Side-chain swaps in a nanobody against a DUF7668 protein

The target was a DUF7668 domain-containing protein from Pseudoalteromonas.

Target sequence: MDAIKDIENEHPIASHWRPIIKRAVDAFSQNDFGLSTPIENIKPIPVDIALANKSYVSDYGEVLISLPEDTWETSCARWMGDYWQIIVDLFTENEGRSDLVLNGRVMVKNGNISLEIGLIYVP

Starting nanobody, numbered sequentially along the chain: QVQLVESGGGLVQAGGSLRLSCAASGSTGRRMLQGWYRQAPGKQRELVATIFINDIPNYADSVKGRFTISRDNAKNTVYLQMNSLKPEDTAVYYCRHYLLGGGDYSAYWGQGTQVTVSS

Predicted complex (target, then binder):
Amino acid sequence: MDAIKDIENEHPIASHWRPIIKRAVDAFSQNDFGLSTPIENIKPIPVDIALANKSYVSDYGEVLISLPEDTWETSCARWMGDYWQIIVDLFTENEGRSDLVLNGRVMVKNGNISLEIGLIYVP
Amino acid sequence: QVQLVESGGGLVQAGGSLRLSCAASGSTGRRMLQGWYRQAPGKQRELVATIFINDIPNYADSVKGRFTISRDNAKNTVYLQMNSLKPEDTAVYYCRHYLLGGGDYSAYWGQGTQVTVSS
Repeated sequence: MDAIKDIENEHPIASHWRPIIKRAVDAFSQNDFGLSTPIENIKPIPVDIALANKSYVSDYGEVLISLPEDTWETSCARWMGDYWQIIVDLFTENEGRSDLVLNGRVMVKNGNISLEIGLIYVP
Repeated sequence: QVQLVESGGGLVQAGGSLRLSCAASGSTGRRMLQGWYRQAPGKQRELVATIFINDIPNYADSVKGRFTISRDNAKNTVYLQMNSLKPEDTAVYYCRHYLLGGGDYSAYWGQGTQVTVSS
């Protein structure tokens, strides 16, 4: 599935973005909300964002797990004119599919993907 | 459009106290993260204190035990109580809010308020 520039509608997350997003969430599942080891194609996470996400997941009371393939059926992207807004459904150890989402932005410049991690929250 | 207005800065002698306020106006979204930053002349802007939506604060080491961040959600205002002020605390203090609306986030800065601590 290629990225779709459609300002009116949400679409599935592009297939080649999925491994990048999965690597970020794998780090979060190991309690590394700051990406202490840089990940290719992911912008450094500001310290205040990392602390907020860690605190929010802790307050939620569950442990994040690696993204299963099921997330790609419900997670979405929307073209905003200069970037894609993404919303990724997160999974937890005891719930499976949780109420938590990760938001972020994907920019493509000169064929290079840049994922900007946003906030983890309950919609 | 959200606007942030800082107030409460001024000139104070070392050992004194000030209370900064950051009032938010306009529409809206969930205020996920609120914080105070400061910038002294010729230096980079640095994080001072943050408060998360769950009311848990975080502080820079240089201000722990002296500064307290708090908020009043009814007034859409976040505060920084600064006690035991030192000349090294002299800076322009900025508030920042991260808001979430429509599934996307936005970050806003205030205009800044000067704090000057004389010896």

Every structure and binding outcome described here was predicted by computation, and none was measured.

1. The first swap was p.Asp104Glu in CDR3, where the aspartate formed a salt bridge with the target's Arg105, hydrogen-bonded to its Tyr83 and rested against its Gln85. The change was predicted to destabilize the complex, so the starting design remained the parent. No reliable binding arrangement emerged. Glutamate keeps the charge but reaches one carbon farther, suggesting that length mattered here.

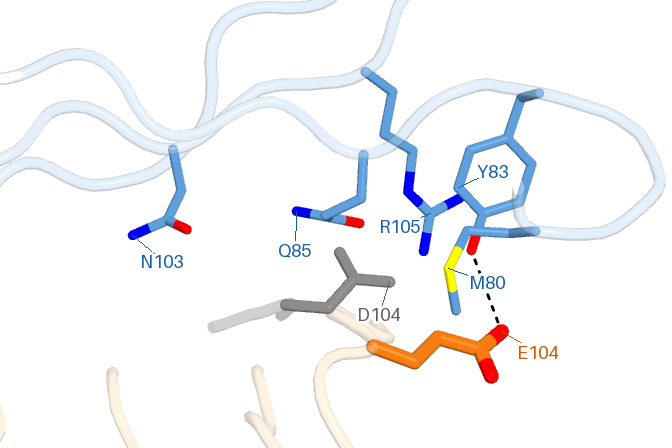
The p.Asp104Glu swap near target Tyr83, Gln85 and Arg105, with the old side chain gray, the new one orange and target residues blue. In every panel, a dashed line is a polar contact in that particular model; the text goes by what most predictions agree on, which may be fewer bonds.

2. Next, p.Asp104Met replaced the same partner of target Tyr83, Gln85 and Arg105. This was a poorer predicted binder and was dropped. Its placement was again uncertain. Methionine is longer and uncharged, so both rounds pointed toward a need for a short acid.

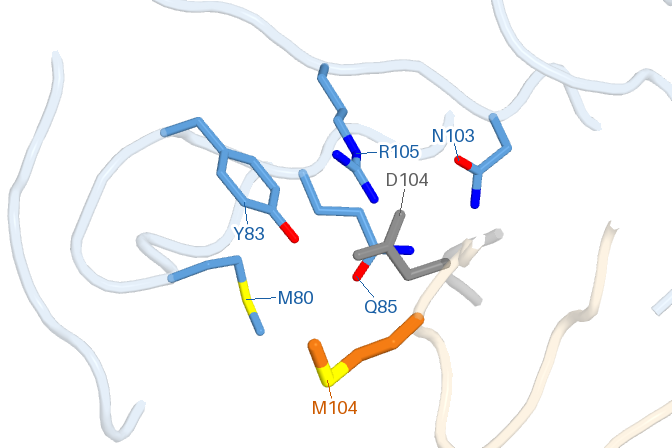
The p.Asp104Met swap beside target Tyr83, Gln85 and Arg105.

3. In p.Ile56Asn/p.Leu100Ile, the CDR2 isoleucine had only grazed target Ser55, while the CDR3 leucine lay against target Tyr121. The pair was expected to enhance affinity and became the parent. Asn56 held no lasting contact, but Ile100 touched target Leu119 as well as Tyr121. Better hydrophobic packing was plausible, though neither swap was tested alone.

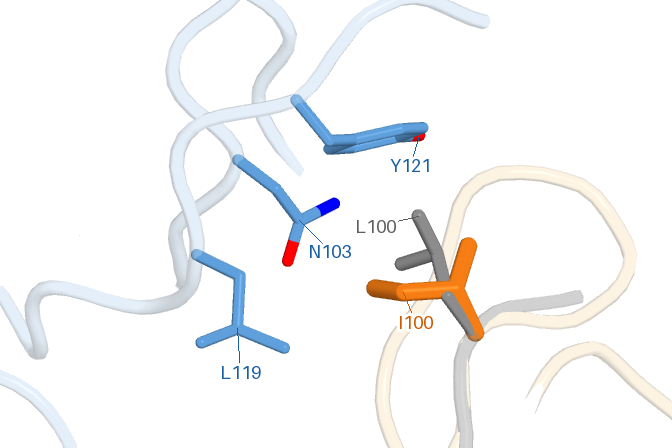
The p.Leu100Ile swap with target Asn103, Leu119 and Tyr121.

4. The swap p.Tyr105Thr removed a CDR3 ring that lay across target Asn103, Arg105, Glu116 and Gly118. The tyrosine also hydrogen-bonded to Glu116 and, through its backbone, to Arg105. A large predicted loss left the parent in place. The variant could not be positioned with confidence, perhaps because this version of the loop relied on the ring's broad coverage.

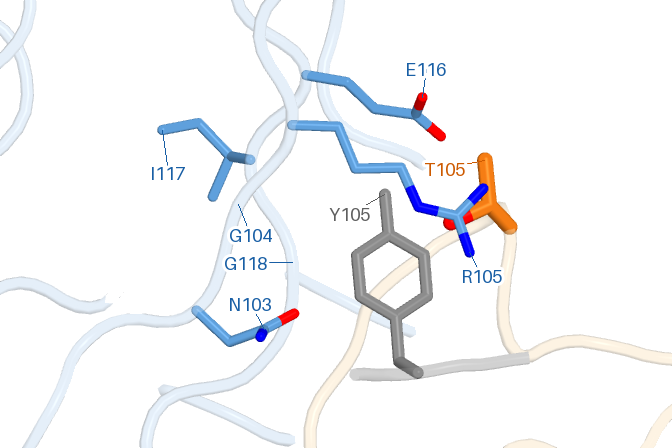
The p.Tyr105Thr variant laid onto the parent's pose, near target Asn103, Arg105, Glu116 and Gly118.

5. Both swaps in p.Arg96Glu/p.Ile100Gln fell in CDR3, where Arg96 brushed target Asp48 and Ile100 sat against target Leu119 and Tyr121. They were predicted to be very harmful and were discarded. No dependable model of the complex resulted. An acid near Asp48, a polar group on a hydrophobic patch, or both could have been responsible.

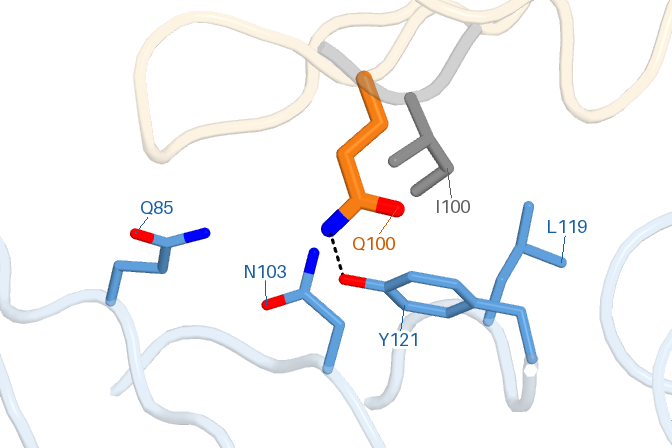
The p.Ile100Gln swap near target Leu119 and Tyr121.

6. With p.Gly101Val/p.Tyr105Asp, one swap replaced a CDR3 glycine lacking a regular target partner, and the other replaced the ring spanning target Asn103, Arg105, Glu116 and Gly118. The combination was expected to reduce affinity and was not kept. Val101 found no partner. Asp105 retained the backbone bond to target Arg105 and engaged target Leu119, while the nanobody's Arg96 formed a salt bridge with target Asp48. These additions may not have repaid the lost ring contacts, or valine may have restricted the loop.

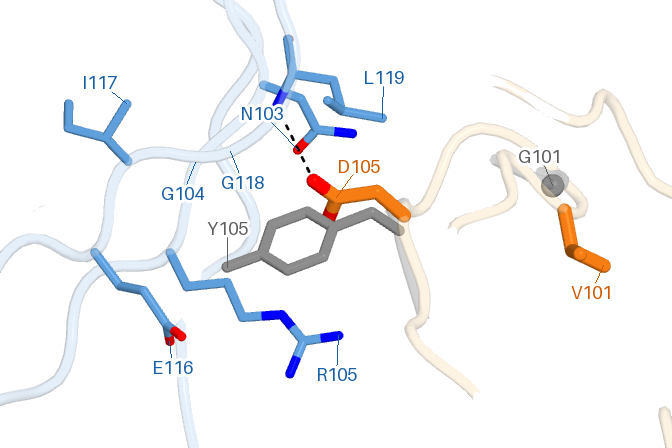
The p.Gly101Val/p.Tyr105Asp swaps, with target residues including Asn103, Arg105, Glu116 and Leu119.

7. In CDR2, p.Asn58Phe changed a residue that just skimmed target Leu51. It was predicted to stabilize the complex and gave a new parent. Phe58 settled against Leu51, and the nanobody's Met32, Leu33 and Leu47 gained contacts with target Tyr56, Leu119 and Val47, respectively. The ring probably covered the helix's leucine better than a small amide could.

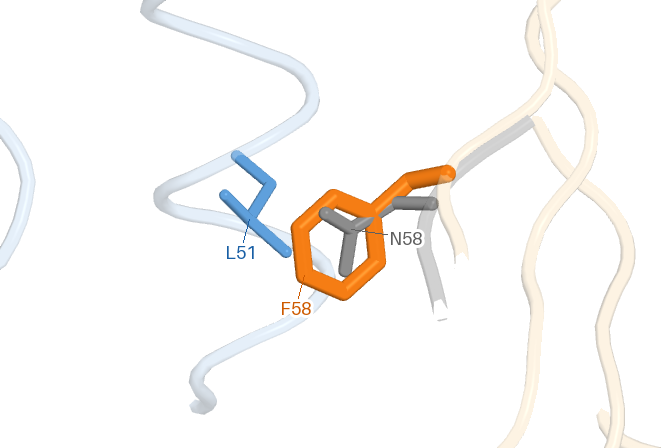
The p.Asn58Phe swap beside target Leu51.

8. The CDR2 residue changed by p.Ile53Arg leaned on target Tyr56 and bonded to it through the backbone. The variant was a much poorer predicted binder and was set aside. Arginine still touched Tyr56, but the backbone bond disappeared, as did the nanobody Phe52 contact with that ring. A long, charged chain seemed ill suited to this hydrophobic spot.

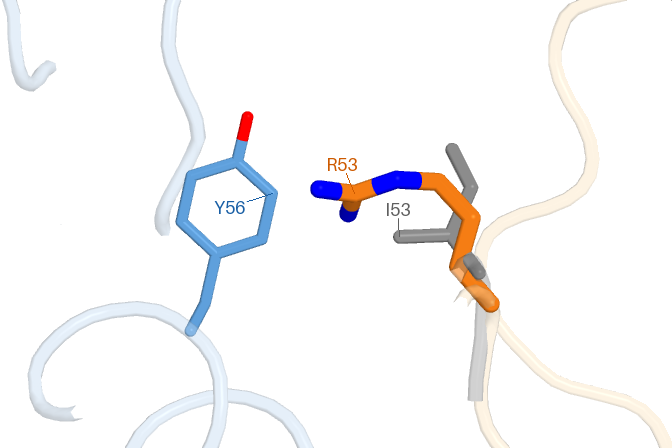
The p.Ile53Arg swap beside target Tyr56.

9. The swap p.Thr28Ile altered a CDR1 position with no persistent target contact. It came out as a predicted loss, and the parent stayed. Isoleucine also made no lasting contact, so the interface offered no explanation.

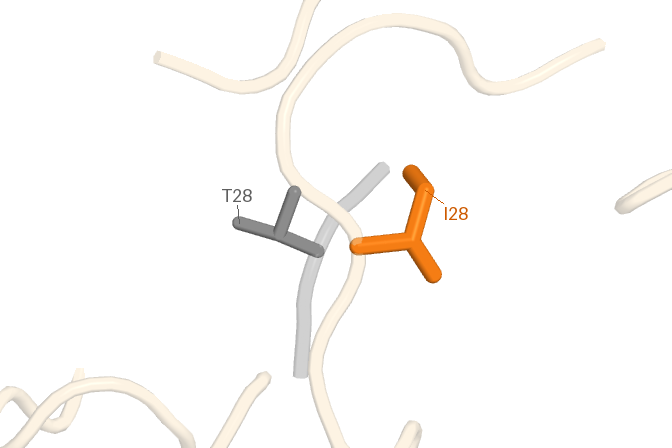
The p.Thr28Ile swap, with no target residue close enough to be drawn.

10. Back in CDR3, p.Gly102Tyr replaced a glycine whose backbone hydrogen-bonded to target Gln85. This was predicted to be harmful and was left behind. Tyrosine only brushed Gln85, without the bond, and the nanobody's Met32 stopped packing against target Tyr56. The bulky ring may have displaced the loop.

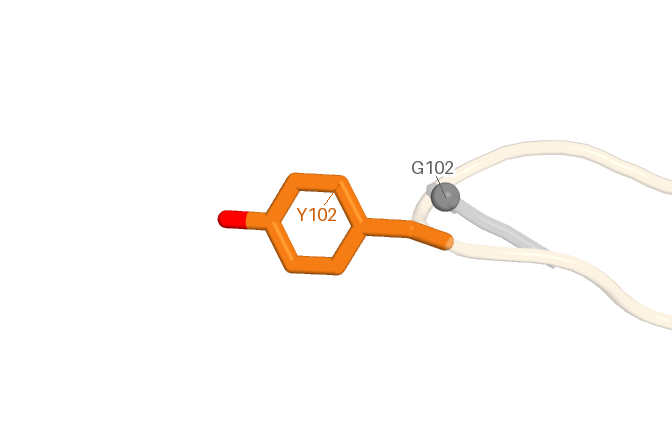
The p.Gly102Tyr swap, with no target residue near enough to be drawn.

11. The CDR1 methionine in p.Met32Glu nestled against target Tyr56, Leu119 and Tyr121, with a backbone bond to Tyr56. The swap was expected to reduce affinity, leaving the parent unchanged. Glutamate kept no regular contact, and the nanobody's Arg30 lost its bond to the backbone of target Val122. Burying a charge among these nonpolar surfaces was probably too costly.

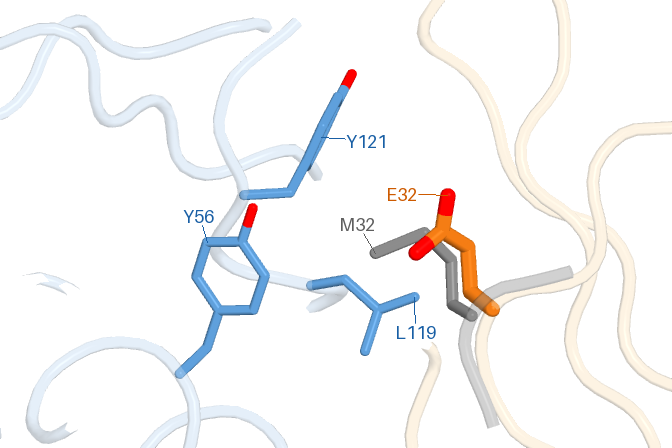
The p.Met32Glu swap with target Tyr56, Leu119 and Tyr121.

12. In p.Asn54Tyr, the original CDR2 amide hydrogen-bonded to target Asp59. The swap was predicted to be harmless but no improvement, so it was not adopted. Tyrosine packed against Asp59 instead. The nanobody's Asn56 gained a bond to target Ser55, while several contacts with target Tyr56 vanished, and these shifts may have roughly cancelled.

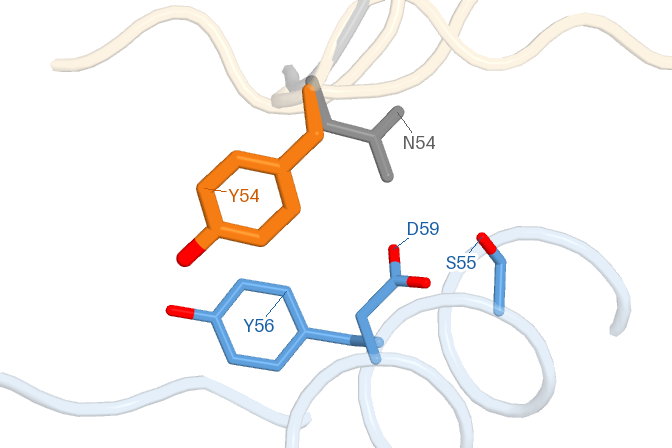
The p.Asn54Tyr swap near target Ser55, Tyr56 and Asp59.

13. This round combined p.Thr28Ile/p.Gly102Asn/p.Tyr105Thr. Thr28 had no regular partner, Gly102 made a backbone bond to target Gln85, and Tyr105 engaged target Arg105, Glu116 and Gly118. The trio was a better predicted binder and became the parent. Ile28 still lacked a partner, and Asn102 preserved the Gln85 bond. Thr105 kept the backbone bond to target Arg105, hydrogen-bonded to target Asn103 and touched target Leu119. Ile28 and Thr105 had each been predicted losses alone, so their effects apparently depended on context, perhaps Asn102 or the Phe58 acquired since round 4. No single swap could be credited.

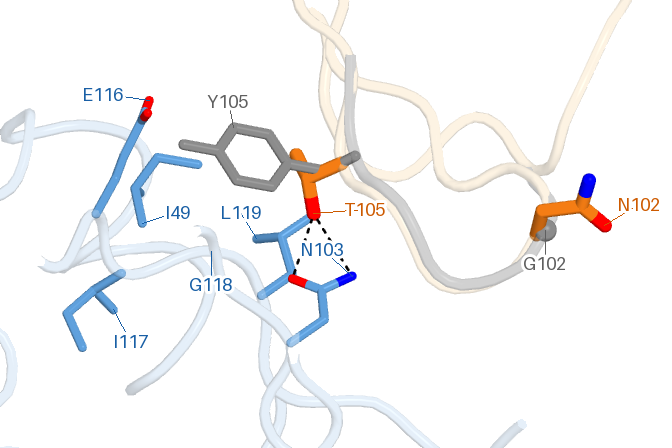
The p.Gly102Asn/p.Tyr105Thr swaps, with target residues including Asn103, Glu116, Gly118 and Leu119.

14. The swap p.Ile53Arg returned on the new parent, where isoleucine still rested on target Tyr56. It was predicted to destabilize the complex severely and was dropped. This time arginine held no stable contact, and the nanobody's Met32 lost its backbone bond to Tyr56. That strengthened the case for a compact hydrophobic residue here.

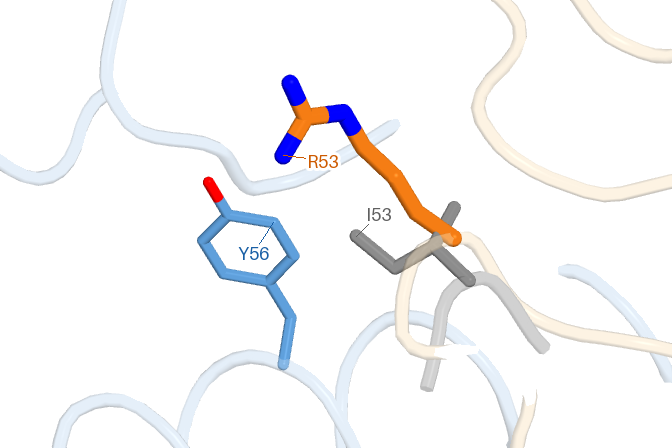
The p.Ile53Arg swap on this parent, near target Tyr56.

15. Then p.Thr105Pro replaced the threonine contacting target Asn103, Arg105 and Leu119. Affinity was expected to fall sharply, so threonine stayed. Proline retained the Arg105 backbone bond and packed against target Asn103 and Tyr121, but lost the Asn103 hydrogen bond. The nanobody's Leu33 also let go of target Ala52 and Leu119. A rigid ring with no hydrogen-bond donor probably shifted how the loop sat.

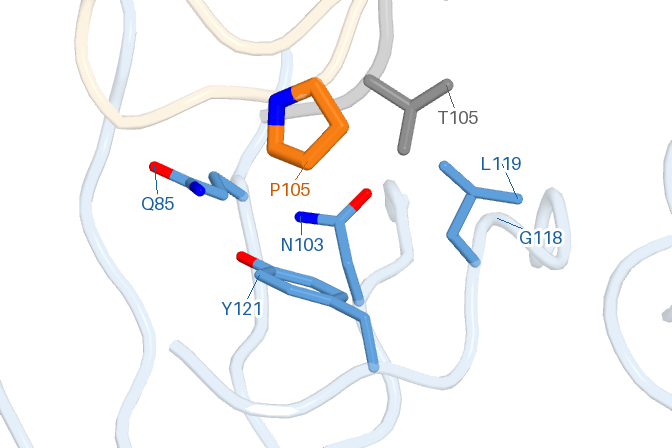
The p.Thr105Pro swap near target Asn103, Leu119 and Tyr121.

16. In CDR2, p.Pro57Ile changed a residue with no sustained target contact. It was predicted to be helpful and was carried forward as the parent. Isoleucine made no lasting contact either, but the nanobody's Asn54 and Asn56 both gained bonds to target Ser55. Asn54 also packed against target Tyr56 while giving up its bond to Asp59. Removing proline may have let the loop settle against the helix.

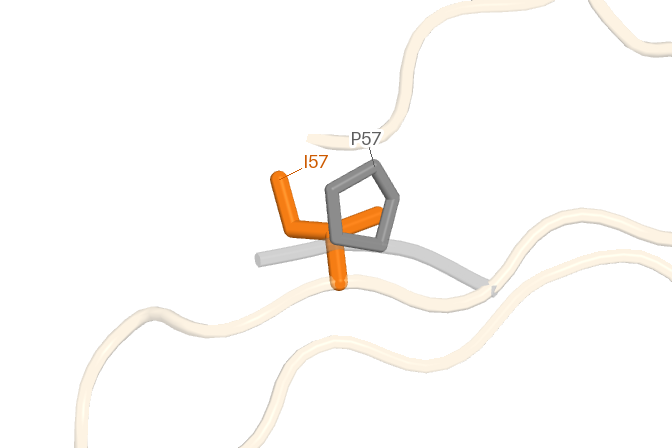
The p.Pro57Ile swap, with no target residue close enough to be shown.

17. The swaps p.Phe52Tyr/p.Asn56Ser/p.Phe58Thr all lay in CDR2. Phe52 covered target Leu51, Ala52, Ser55 and Tyr56, Asn56 bonded to Ser55, and Phe58 touched Leu51. Together they brought a large predicted loss and were discarded. Ser56 and Thr58 kept the same partners, but Tyr52 lost target Ser55 and the nanobody's Leu47 lost target Asp48. The added hydroxyl at 52 or the smaller surface at 58 might have loosened the packing, though the effects could not be separated.

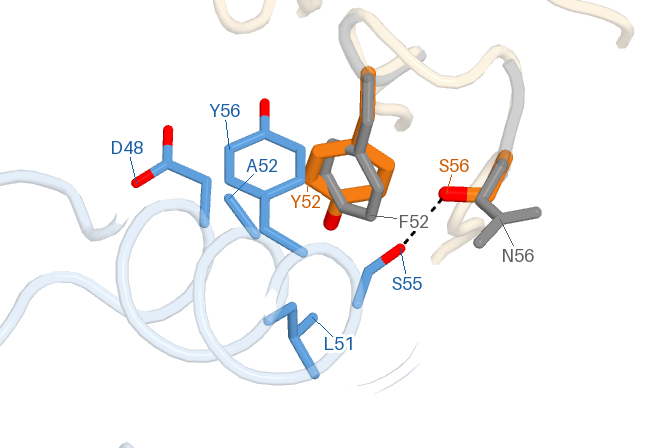
The p.Phe52Tyr/p.Asn56Ser swaps along target Leu51, Ala52, Ser55 and Tyr56.

18. With p.Thr105Asp, an acid replaced the threonine that engaged target Asn103, Arg105 and Leu119. This was predicted to be very harmful, and the parent stood. Aspartate formed a salt bridge with target Arg105 but gave up Asn103 and Leu119. The nanobody's Leu33 lost packing, and its Tyr98 lost a bond to target Asp48. The new charge pair apparently could not offset these disruptions.

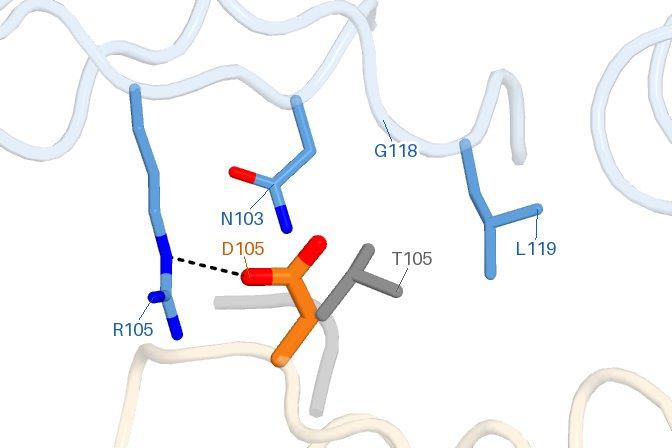
The p.Thr105Asp swap with target Asn103, Arg105 and Leu119.

The best design came from round 16 and carried p.Thr28Ile/p.Ile56Asn/p.Pro57Ile/p.Asn58Phe/p.Leu100Ile/p.Gly102Asn/p.Tyr105Thr. It was a far better predicted binder than the start, with a confidently modelled interface.

Final sequence: QVQLVESGGGLVQAGGSLRLSCAASGSIGRRMLQGWYRQAPGKQRELVATIFINDNIFYADSVKGRFTISRDNAKNTVYLQMNSLKPEDTAVYYCRHYLIGNGDTSAYWGQGTQVTVSS

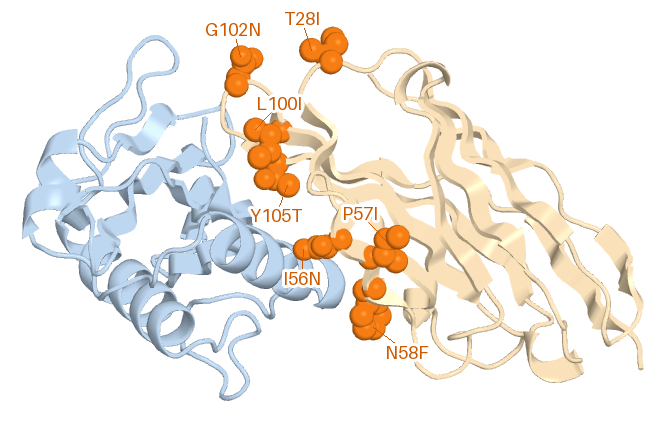
The whole final complex, with the target pale blue, the nanobody pale orange and side chains that differ from the start as orange spheres.

Along the target's helix, the predictions favored hydrophobic cover: nanobody Phe52 and Phe58 over Leu51, and Ile53 against Tyr56. The nanobody's Met32, Leu33 and Ile100 extended that cover to target Leu119 and Tyr121. Around it, nanobody Tyr37 and Tyr98 bonded to target Asp48, Arg30 to the Val122 backbone, and Asn54 and Asn56 to Ser55, with isoleucine preferred over proline at nanobody position 57.

On the target's strands, the predictions favored a short acid at nanobody position 104, facing Tyr83 and Arg105, and CDR3 backbone bonds to Gln85, Asn103 and Arg105. Threonine suited nanobody position 105 only alongside other changes. The choices to avoid in the nanobody were glutamate at 32, arginine at 53, a bulky ring at 102, longer side chains at 104, and proline or aspartate at 105, even where they brought a new salt bridge.